An aspartate in a loop, with an arginine two positions further along and more arginines in the neighbouring helices and loops, gives this target site its character. The target is the IS66 family insertion sequence element accessory protein TnpB from an uncultured Sutterella species, and the chain shown may be only one domain of it.

Target sequence: MKFPSGNRRITLVVSPVDLRSGYRSLSAIARAALDIDVESGKEIVVFISRRRTCCKVIWCDERGSATLIRGLHVGRFESFLARAEGPSTKHFTAADLEKFLDGDPIYVKRSGLLS

The binder is a nanobody, numbered sequentially along the chain shown.

Starting design: QVQLVESGGGLVQAGGSLRLSCAASGNTSNIKKMGWYRQTPGSQRELVATIDKNFGNSAGNTNYVDSVKGRFTISGDNAKNTVYLQMSSLKPEDTAVYYCNLLQWISSLGVYELYWGQGTQVTVSS

Every structure, ranking and binding effect in this document is a computational prediction, and none has been measured in an experiment.

The aspartate is the target's Asp18, and the arginine near it is Arg20. Around them lie loop residues Ser15, Pro16, Val17, Arg50, Gly86 and Pro87, and a largely nonpolar helical surface formed by Ser25, Ala28, Ile29, Ala32 and Ala33. In the starting model, the binder's CDR3 covers most of this area. Its Val111 packs against Pro16 and Val17, Tyr112 against Ser15, Gly86 and Pro87, and Leu114 against Ser25 and Ile29. Glu113 lies beside Asp18 and Arg20. From CDR1, Lys33 reaches Ala32, while framework residues Tyr37, Arg45, Leu47 and Trp116 contact the helices. Each mutant below is built on the reference, meaning the best-ranked design so far, which at the outset is the starting design.

The mutant N101S+E113F changes two CDR3 positions. Asn101 makes only marginal contact with the target's Ala28. Glu113 packs against Asp18, a residue of the same charge, and forms a salt bridge with Arg20.

This mutant ranks lower, and the reference stays as it is. The model gives no dependable placement for the new side chains, so their contacts cannot be read. One plausible reason is that Phe113 gives up the salt bridge and offers no charge or polarity in return, but the two swaps are not separated.

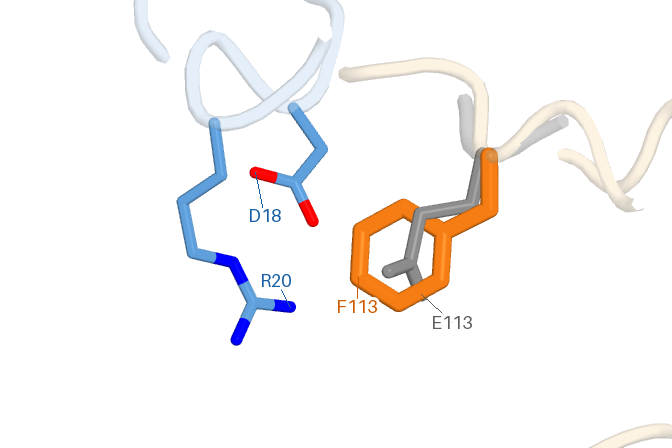
Close-up of E113F laid onto the earlier design's pose, with the old side chain in gray, the new one in orange and the target's Asp18 and Arg20 in blue. Only one of the repeated predictions is pictured each time, with dashes for its possible hydrogen bonds; the text follows the consensus of the predictions, so the two can differ.

E113N returns to the same CDR3 position as a single swap. The glutamate being replaced has the mixed surroundings just described: repulsion from the target's Asp18 and attraction to Arg20.

The predicted effect is positive, and E113N joins the reference. Asn113 still packs against Asp18 but no longer pairs with Arg20. Removing a negative charge from beside Asp18 probably outweighs the lost salt bridge, and asparagine, unlike phenylalanine, remains polar.

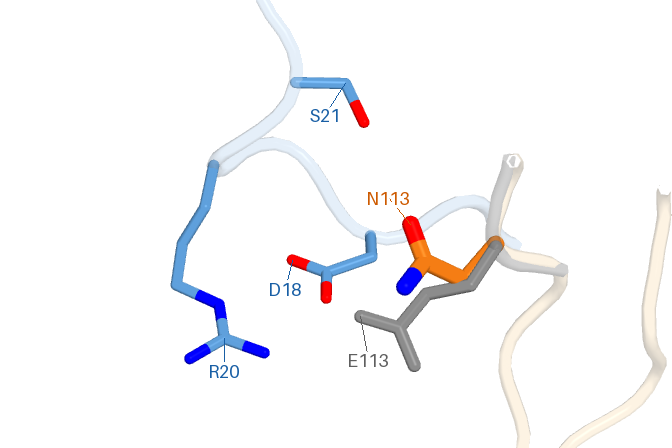
Close-up of E113N, with the target's Asp18, Arg20 and Ser21.

V111E+Y112W alters two adjacent CDR3 residues. In the reference, Val111 packs against the target's Pro16, Val17, Asp18 and Arg50. Tyr112 packs against Ser15, Gly86 and Pro87, its side chain hydrogen-bonds to the backbone of Gly86, and its own backbone bonds with those of Pro16 and Asp18.

The modelled interaction gets weaker, so neither swap is kept. Glu111 retains Pro16 and Asp18 but loses Val17 and Arg50. Trp112 keeps the backbone bonds, Gly86 and Pro87, but loses Ser15 and the side-chain hydrogen bond. An acid beside Asp18 is a likely cost, though the share of each swap is unknown.

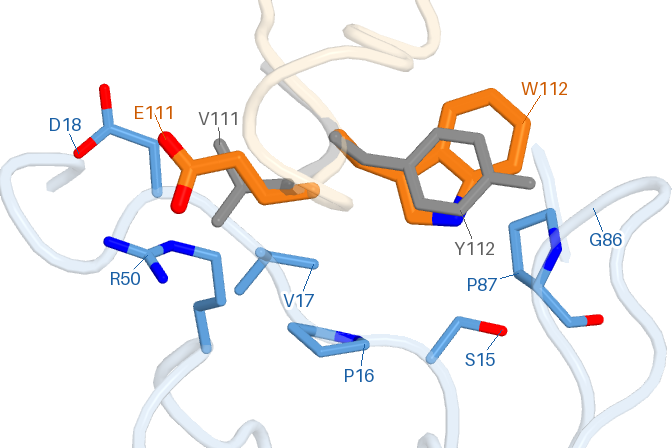
Close-up of V111E and Y112W, with the target's Ser15, Pro16, Val17, Asp18, Arg50, Gly86 and Pro87.

L109Y+V111K also works within CDR3. Leu109 makes a hydrogen bond to the target's Arg50 through its own backbone, and Val111 has the nonpolar and loop contacts already listed.

A large predicted loss follows, and the reference is unchanged. No trustworthy pose emerges for either new residue. Lys111 would replace a nonpolar side chain with a positive charge in a place where valine touches Arg50, which may contribute, but Tyr109 could be responsible too.

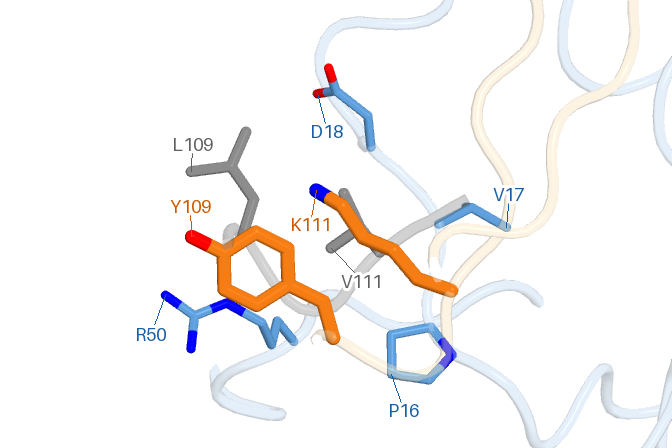
Close-up of L109Y and V111K, with the target's Pro16, Val17, Asp18 and Arg50.

In G110E+L114I, Gly110 has only slight contact with the target's Pro16 and Arg50, whereas Leu114 packs against Ser25 and Ile29. Both positions are in CDR3.

This mutant ranks higher and becomes the reference. Glu110 now packs against Arg50, an oppositely charged neighbour, and Ile114 adds Ala28 to its contacts. Asn113 also gains a hydrogen bond to Ser21. The charge match at Arg50 is a reasonable explanation, but the gain belongs to the pair.

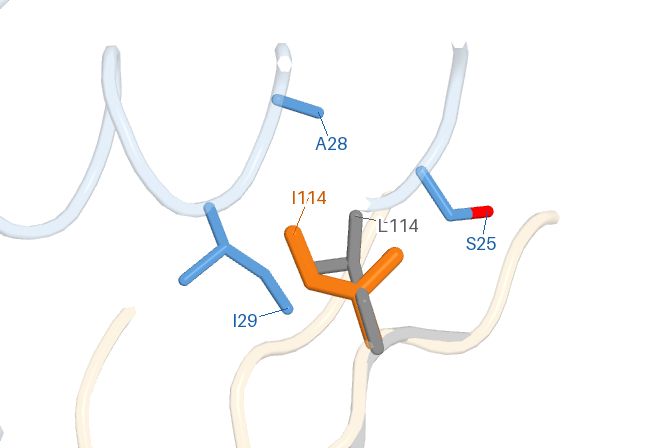
Close-up of L114I, with the target's Ser25, Ala28 and Ile29.

V111F+N113K enlarges one CDR3 side chain and puts a positive charge on another. Val111 packs against the target's Pro16, Val17, Asp18 and Arg50. Asn113 packs against Asp18 and hydrogen-bonds to Ser21.

The pair is predicted to boost binding, and both swaps are carried forward. Phe111 holds Pro16, Val17 and Asp18 but not Arg50. Lys113 packs against Asp18 and forms a salt bridge with it, despite having Arg20 close by. Attraction between lysine and Asp18 probably helps, although the larger nonpolar Phe111 may help as well.

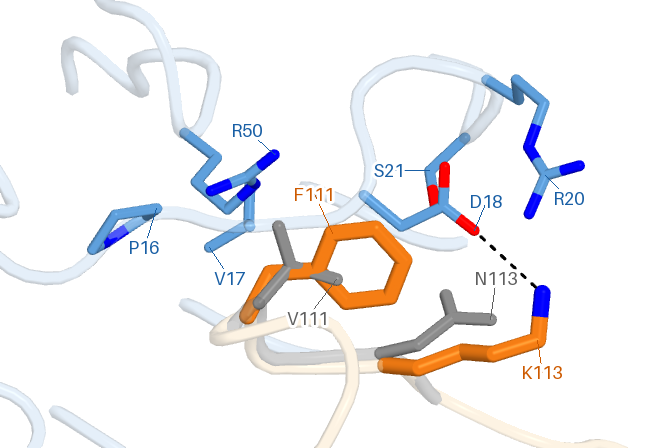
Close-up of V111F and N113K, with the target's Pro16, Val17, Asp18, Arg20, Ser21 and Arg50.

L103V+L109R changes two CDR3 leucines. Leu103 packs against the target's Ile29 and Ala33, while Leu109 now has little more than a glancing contact with Arg50.

The mutant ranks far lower and is dropped. Neither new side chain is placed with confidence. Valine is smaller than leucine and may fill less space over the helix, while Arg109 adds positive charge to an arginine-rich site. This pair alone cannot tell the two apart.

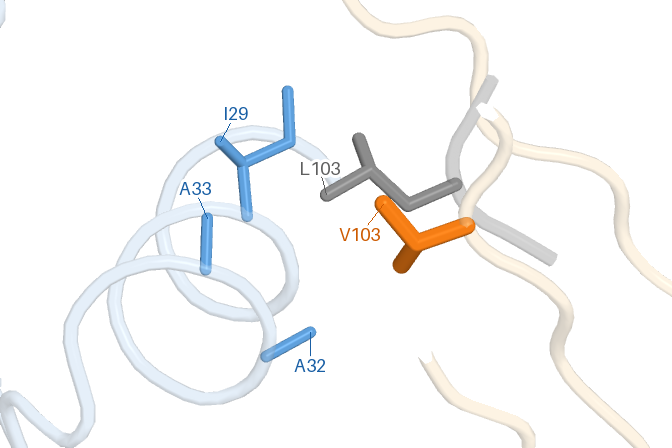
Close-up of L103V, with the target's Ile29, Ala32 and Ala33.

L103I+E110N tests another branched side chain at 103, where leucine packs against the target's Ile29 and Ala33. The second swap, also in CDR3, replaces the glutamate that packs against Arg50.

Binding is predicted to diminish sharply, so the reference stands. Once more the model does not commit to a pose. Asn110 lacks the negative charge that suits Arg50, which is one possible reason, but the part played by isoleucine remains open.

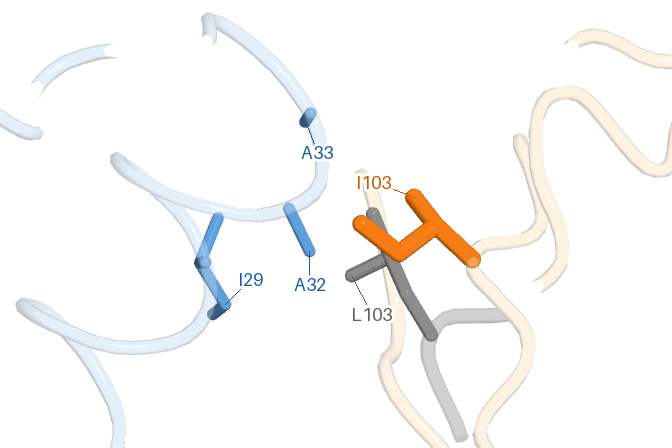
Close-up of L103I, with the target's Ile29, Ala32 and Ala33.

I106V+L109R brings arginine back to position 109 with a different partner. Ile106, in CDR3, has no lasting contact with the target, and Leu109 only brushes Arg50.

Here there is a predicted gain, and both swaps enter the reference. The contacts do not explain it: Val106 still touches nothing consistently, Arg109 sits near the like-charged Arg20, and Leu103 loses its packing on Ile29. The result does suggest that arginine at 109 is not ruinous in itself, which casts more suspicion on L103V in the earlier pair.

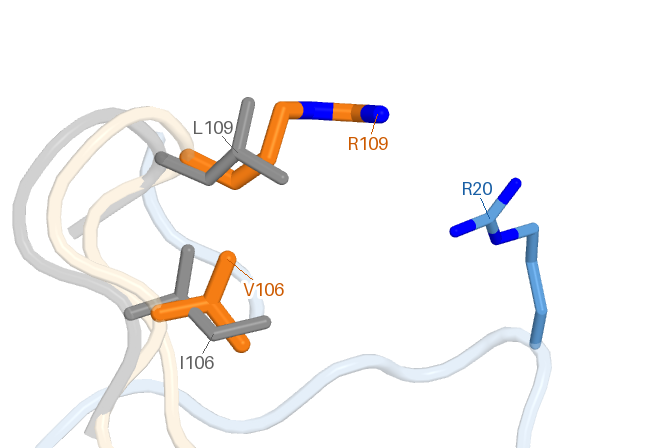
Close-up of I106V and L109R, with the target's Arg20.

E110V+I114Q swaps a charged CDR3 residue for a nonpolar one and a nonpolar residue for a polar one. Glu110 packs against the target's Arg50 and forms a salt bridge with it. Ile114 packs against Ala28 and Ile29.

The predicted effect is strongly negative, and the reference does not change. The modelled placement is too uncertain to give new contacts. Each swap removes a matched chemistry, charge at Arg50 and nonpolar packing on the helix, so either or both could account for the loss.

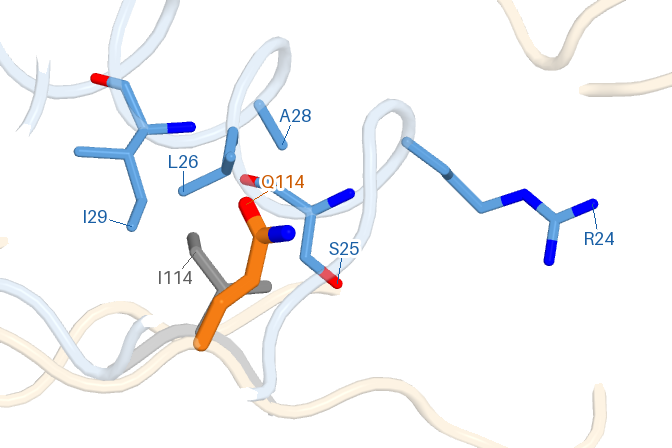
Close-up of I114Q laid onto the earlier design's pose, with the target's Arg24, Ser25, Leu26, Ala28 and Ile29.

K33Y+R109S joins a CDR1 swap to a CDR3 swap. Lys33 packs against the target's Ala32, and its side chain hydrogen-bonds to that residue's backbone. Arg109 lies near the like-charged Arg20.

The predicted binding is essentially level with the reference, which is retained. Tyr33 packs against both Ala32 and Ala33 but loses the hydrogen bond. Ser109 has only faint contact with Arg50, and Leu103 recovers its packing on Ile29. Broader nonpolar contact may offset the lost bond, although opposing effects of the two swaps could also cancel.

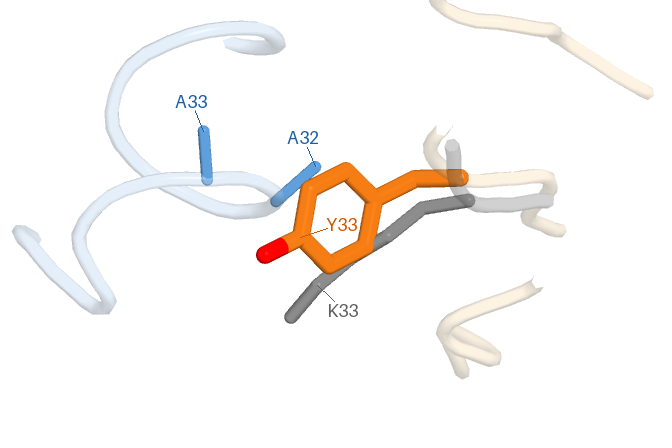
Close-up of K33Y, with the target's Ala32 and Ala33.

I114W is a single swap in CDR3, at the position where isoleucine packs against the target's Ala28 and Ile29.

The modelled interaction becomes far weaker, and isoleucine stays. Trp114 reaches Ser25 and Ile29 but gives up Ala28, while Trp116 loses its packing on Arg24. Several contacts appear elsewhere, including a hydrogen bond from the side chain of Tyr37 to the backbone of Ala28, so the contact changes do not fully explain so large a drop. Tryptophan may simply be too bulky here.

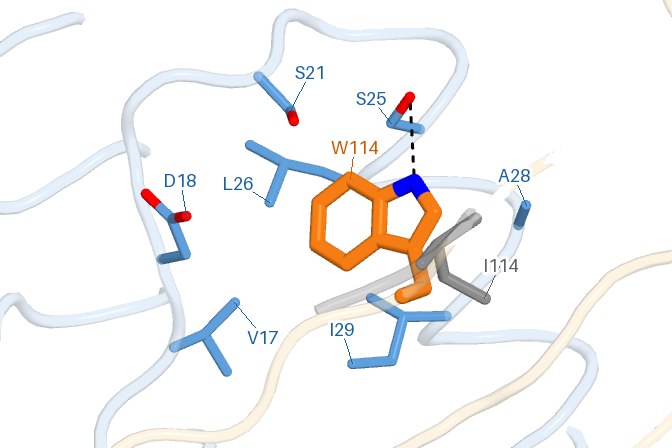
Close-up of I114W, with the target's Val17, Asp18, Ser21, Ser25, Leu26, Ala28 and Ile29.

S107T makes a small change at a CDR3 residue with no steady contact to the target.

The mutant ranks about even with the reference and is not carried forward. Thr107 is equally free of target contacts. A hydrogen bond between the binder's Asn63 and the target's Asp35 disappears, with no visible effect on the ranking. A near-neutral result is unsurprising for a similar side chain that does not steadily touch the target.

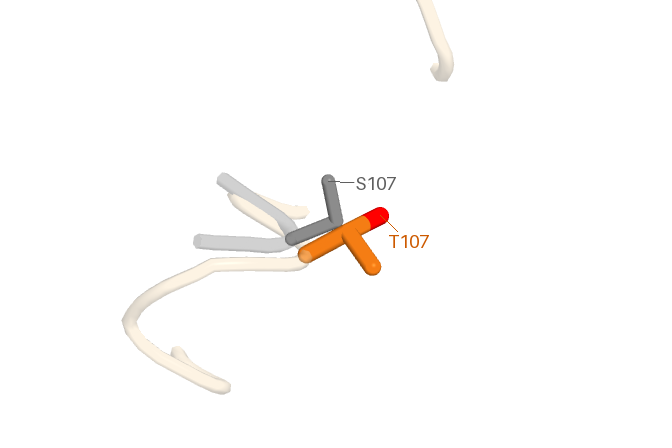
Close-up of S107T, with no target residue close enough to be drawn.

I114F revisits the position where isoleucine packs against the target's Ala28 and Ile29, again as a single CDR3 swap.

It ranks higher and becomes the reference. Phe114 packs against Ser25, Ala28 and Ile29. Elsewhere, Lys33 picks up Ala33 but loses its hydrogen bond to the backbone of Ala32, Tyr37 gains one to the backbone of Ala28, and Leu103 packs against Ile29 again. Phenylalanine probably fills the nonpolar surface better than isoleucine without the extra bulk of tryptophan.

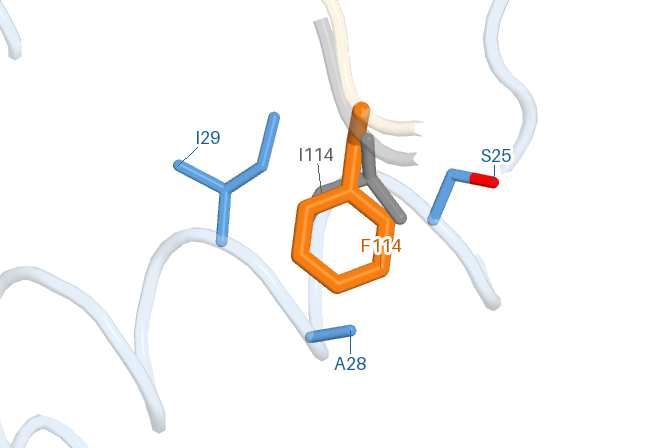
Close-up of I114F, with the target's Ser25, Ala28 and Ile29.

Y112M+K113Y replaces two neighbours in CDR3. Tyr112 packs against the target's Ser15, Gly86 and Pro87 and shares backbone hydrogen bonds with Pro16 and Asp18. Lys113 packs against Asp18 and forms a salt bridge with it.

A severe predicted loss results, leaving the reference in place. The whole pose shifts. Met112 contacts Ser15, Val17, Ile29 and Pro87 but keeps only the backbone bond with Pro16, and Tyr113 has no steady contact with the target. Losing the positive charge beside Asp18 is a likely contributor, though Y112M may matter as much.

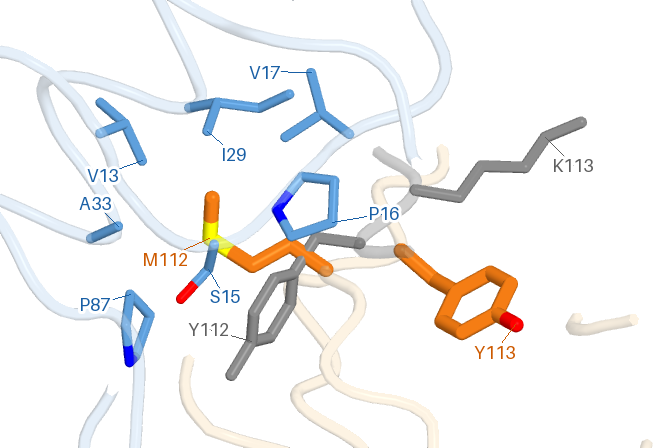
Close-up of Y112M and K113Y, with the target's Val13, Ser15, Pro16, Val17, Ile29, Ala33 and Pro87.

K33F+Y112L combines CDR1 and CDR3 again. Lys33 packs against the target's Ala32 and Ala33, and Tyr112 has the packing and backbone bonds just described.

This mutant ranks lower, so lysine and tyrosine remain. Phe33 covers the same two alanines. Leu112 keeps both backbone bonds and packs against Val17 and Pro87, but loses Ser15 and Gly86. The hydrogen bond from Tyr37 to the backbone of Ala28 also goes, as does the packing of CDR2 residue Thr50 on Ala32. Leucine's smaller, non-aromatic side chain may cover the loop less well, though K33F is not cleared.

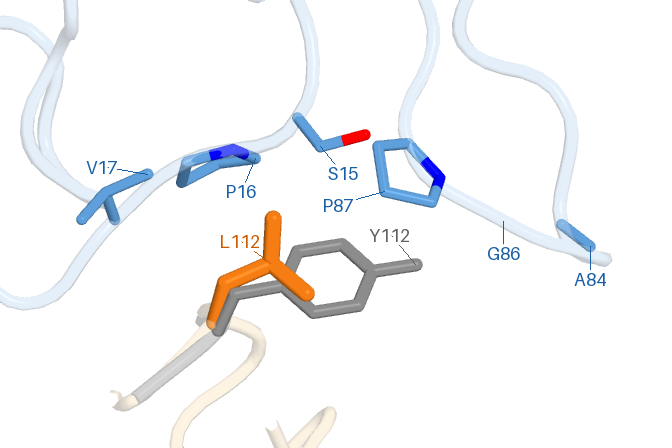
Close-up of Y112L, with the target's Ser15, Pro16, Val17, Ala84, Gly86 and Pro87.

F111G+F114Y alters two CDR3 phenylalanines. Phe111 packs against the target's Pro16, Val17 and Asp18, and Phe114 against Ser25, Ala28 and Ile29.

The predicted loss is large, and both swaps are set aside. No reliable pose is available. Glycine has no side chain with which to replace the packing of Phe111, while Tyr114 brings a polar hydroxyl to a mostly nonpolar patch. Either change could be to blame, and the pair does not separate them.

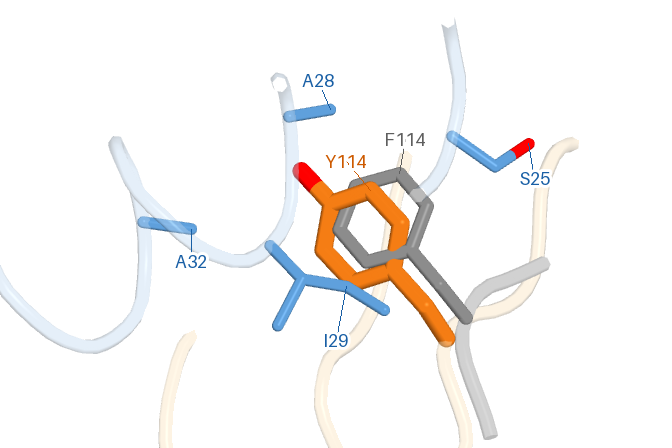
Close-up of F114Y, with the target's Ser25, Ala28, Ile29 and Ala32.

The best design overall is therefore the reference established by I114F. Relative to the starting design it carries I106V, L109R, G110E, V111F, E113K and L114F, all in CDR3. It ranks far higher than the start, and its interface is modelled with confidence.

Best design: QVQLVESGGGLVQAGGSLRLSCAASGNTSNIKKMGWYRQTPGSQRELVATIDKNFGNSAGNTNYVDSVKGRFTISGDNAKNTVYLQMSSLKPEDTAVYYCNLLQWVSSREFYKFYWGQGTQVTVSS

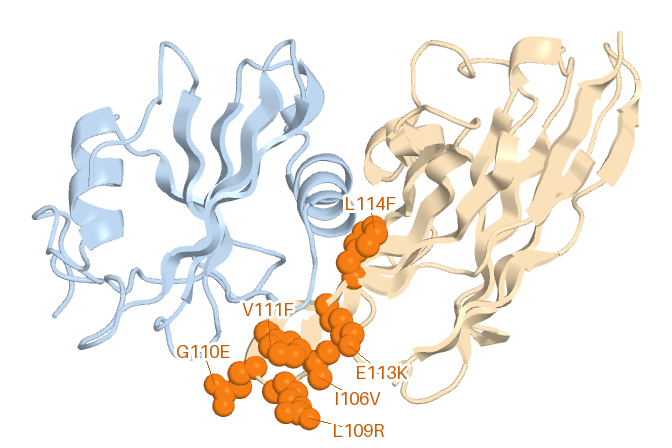
The whole final complex, with the target in pale blue, the binder in pale orange and the side chains that differ from the start as orange spheres.

What the predictions favor is a CDR3 that answers Asp18 and Arg50 with suitable charges and keeps nonpolar side chains over the nonpolar patches. Beside Asp18, position 113 favors a polar or positive residue. Asparagine improves on glutamate by itself, and lysine ranks higher still alongside V111F, whereas phenylalanine and tyrosine there occur only in lower-ranked pairs. Opposite Arg50, position 110 appears to want glutamate; asparagine and valine both occur in much weaker mutants, always with a second swap.

Position 114 gives the clearest lesson, because two of its swaps are tested alone. Over Ser25, Ala28 and Ile29, phenylalanine is favored over isoleucine, and tryptophan is strongly disfavored. Polar glutamine and tyrosine also appear in poor mutants, though never alone. Against Pro16 and Val17, position 111 seems to need a nonpolar side chain with some size: phenylalanine is in a favored pair, while glutamate, lysine and glycine are all in disfavored ones.

Tyrosine at 112 and leucine at 103 are best left in place on present evidence, since every mutant that changes either ranks lower, but each of those mutants carries another swap. Position 33 looks more tolerant, as tyrosine there comes out level in combination. Position 109 accepts arginine or serine in some pairings, without a contact that explains why. The main things to avoid, as far as these predictions go, are a negative charge next to Asp18, the loss of the negative charge facing Arg50, and polar or oversized side chains at position 114.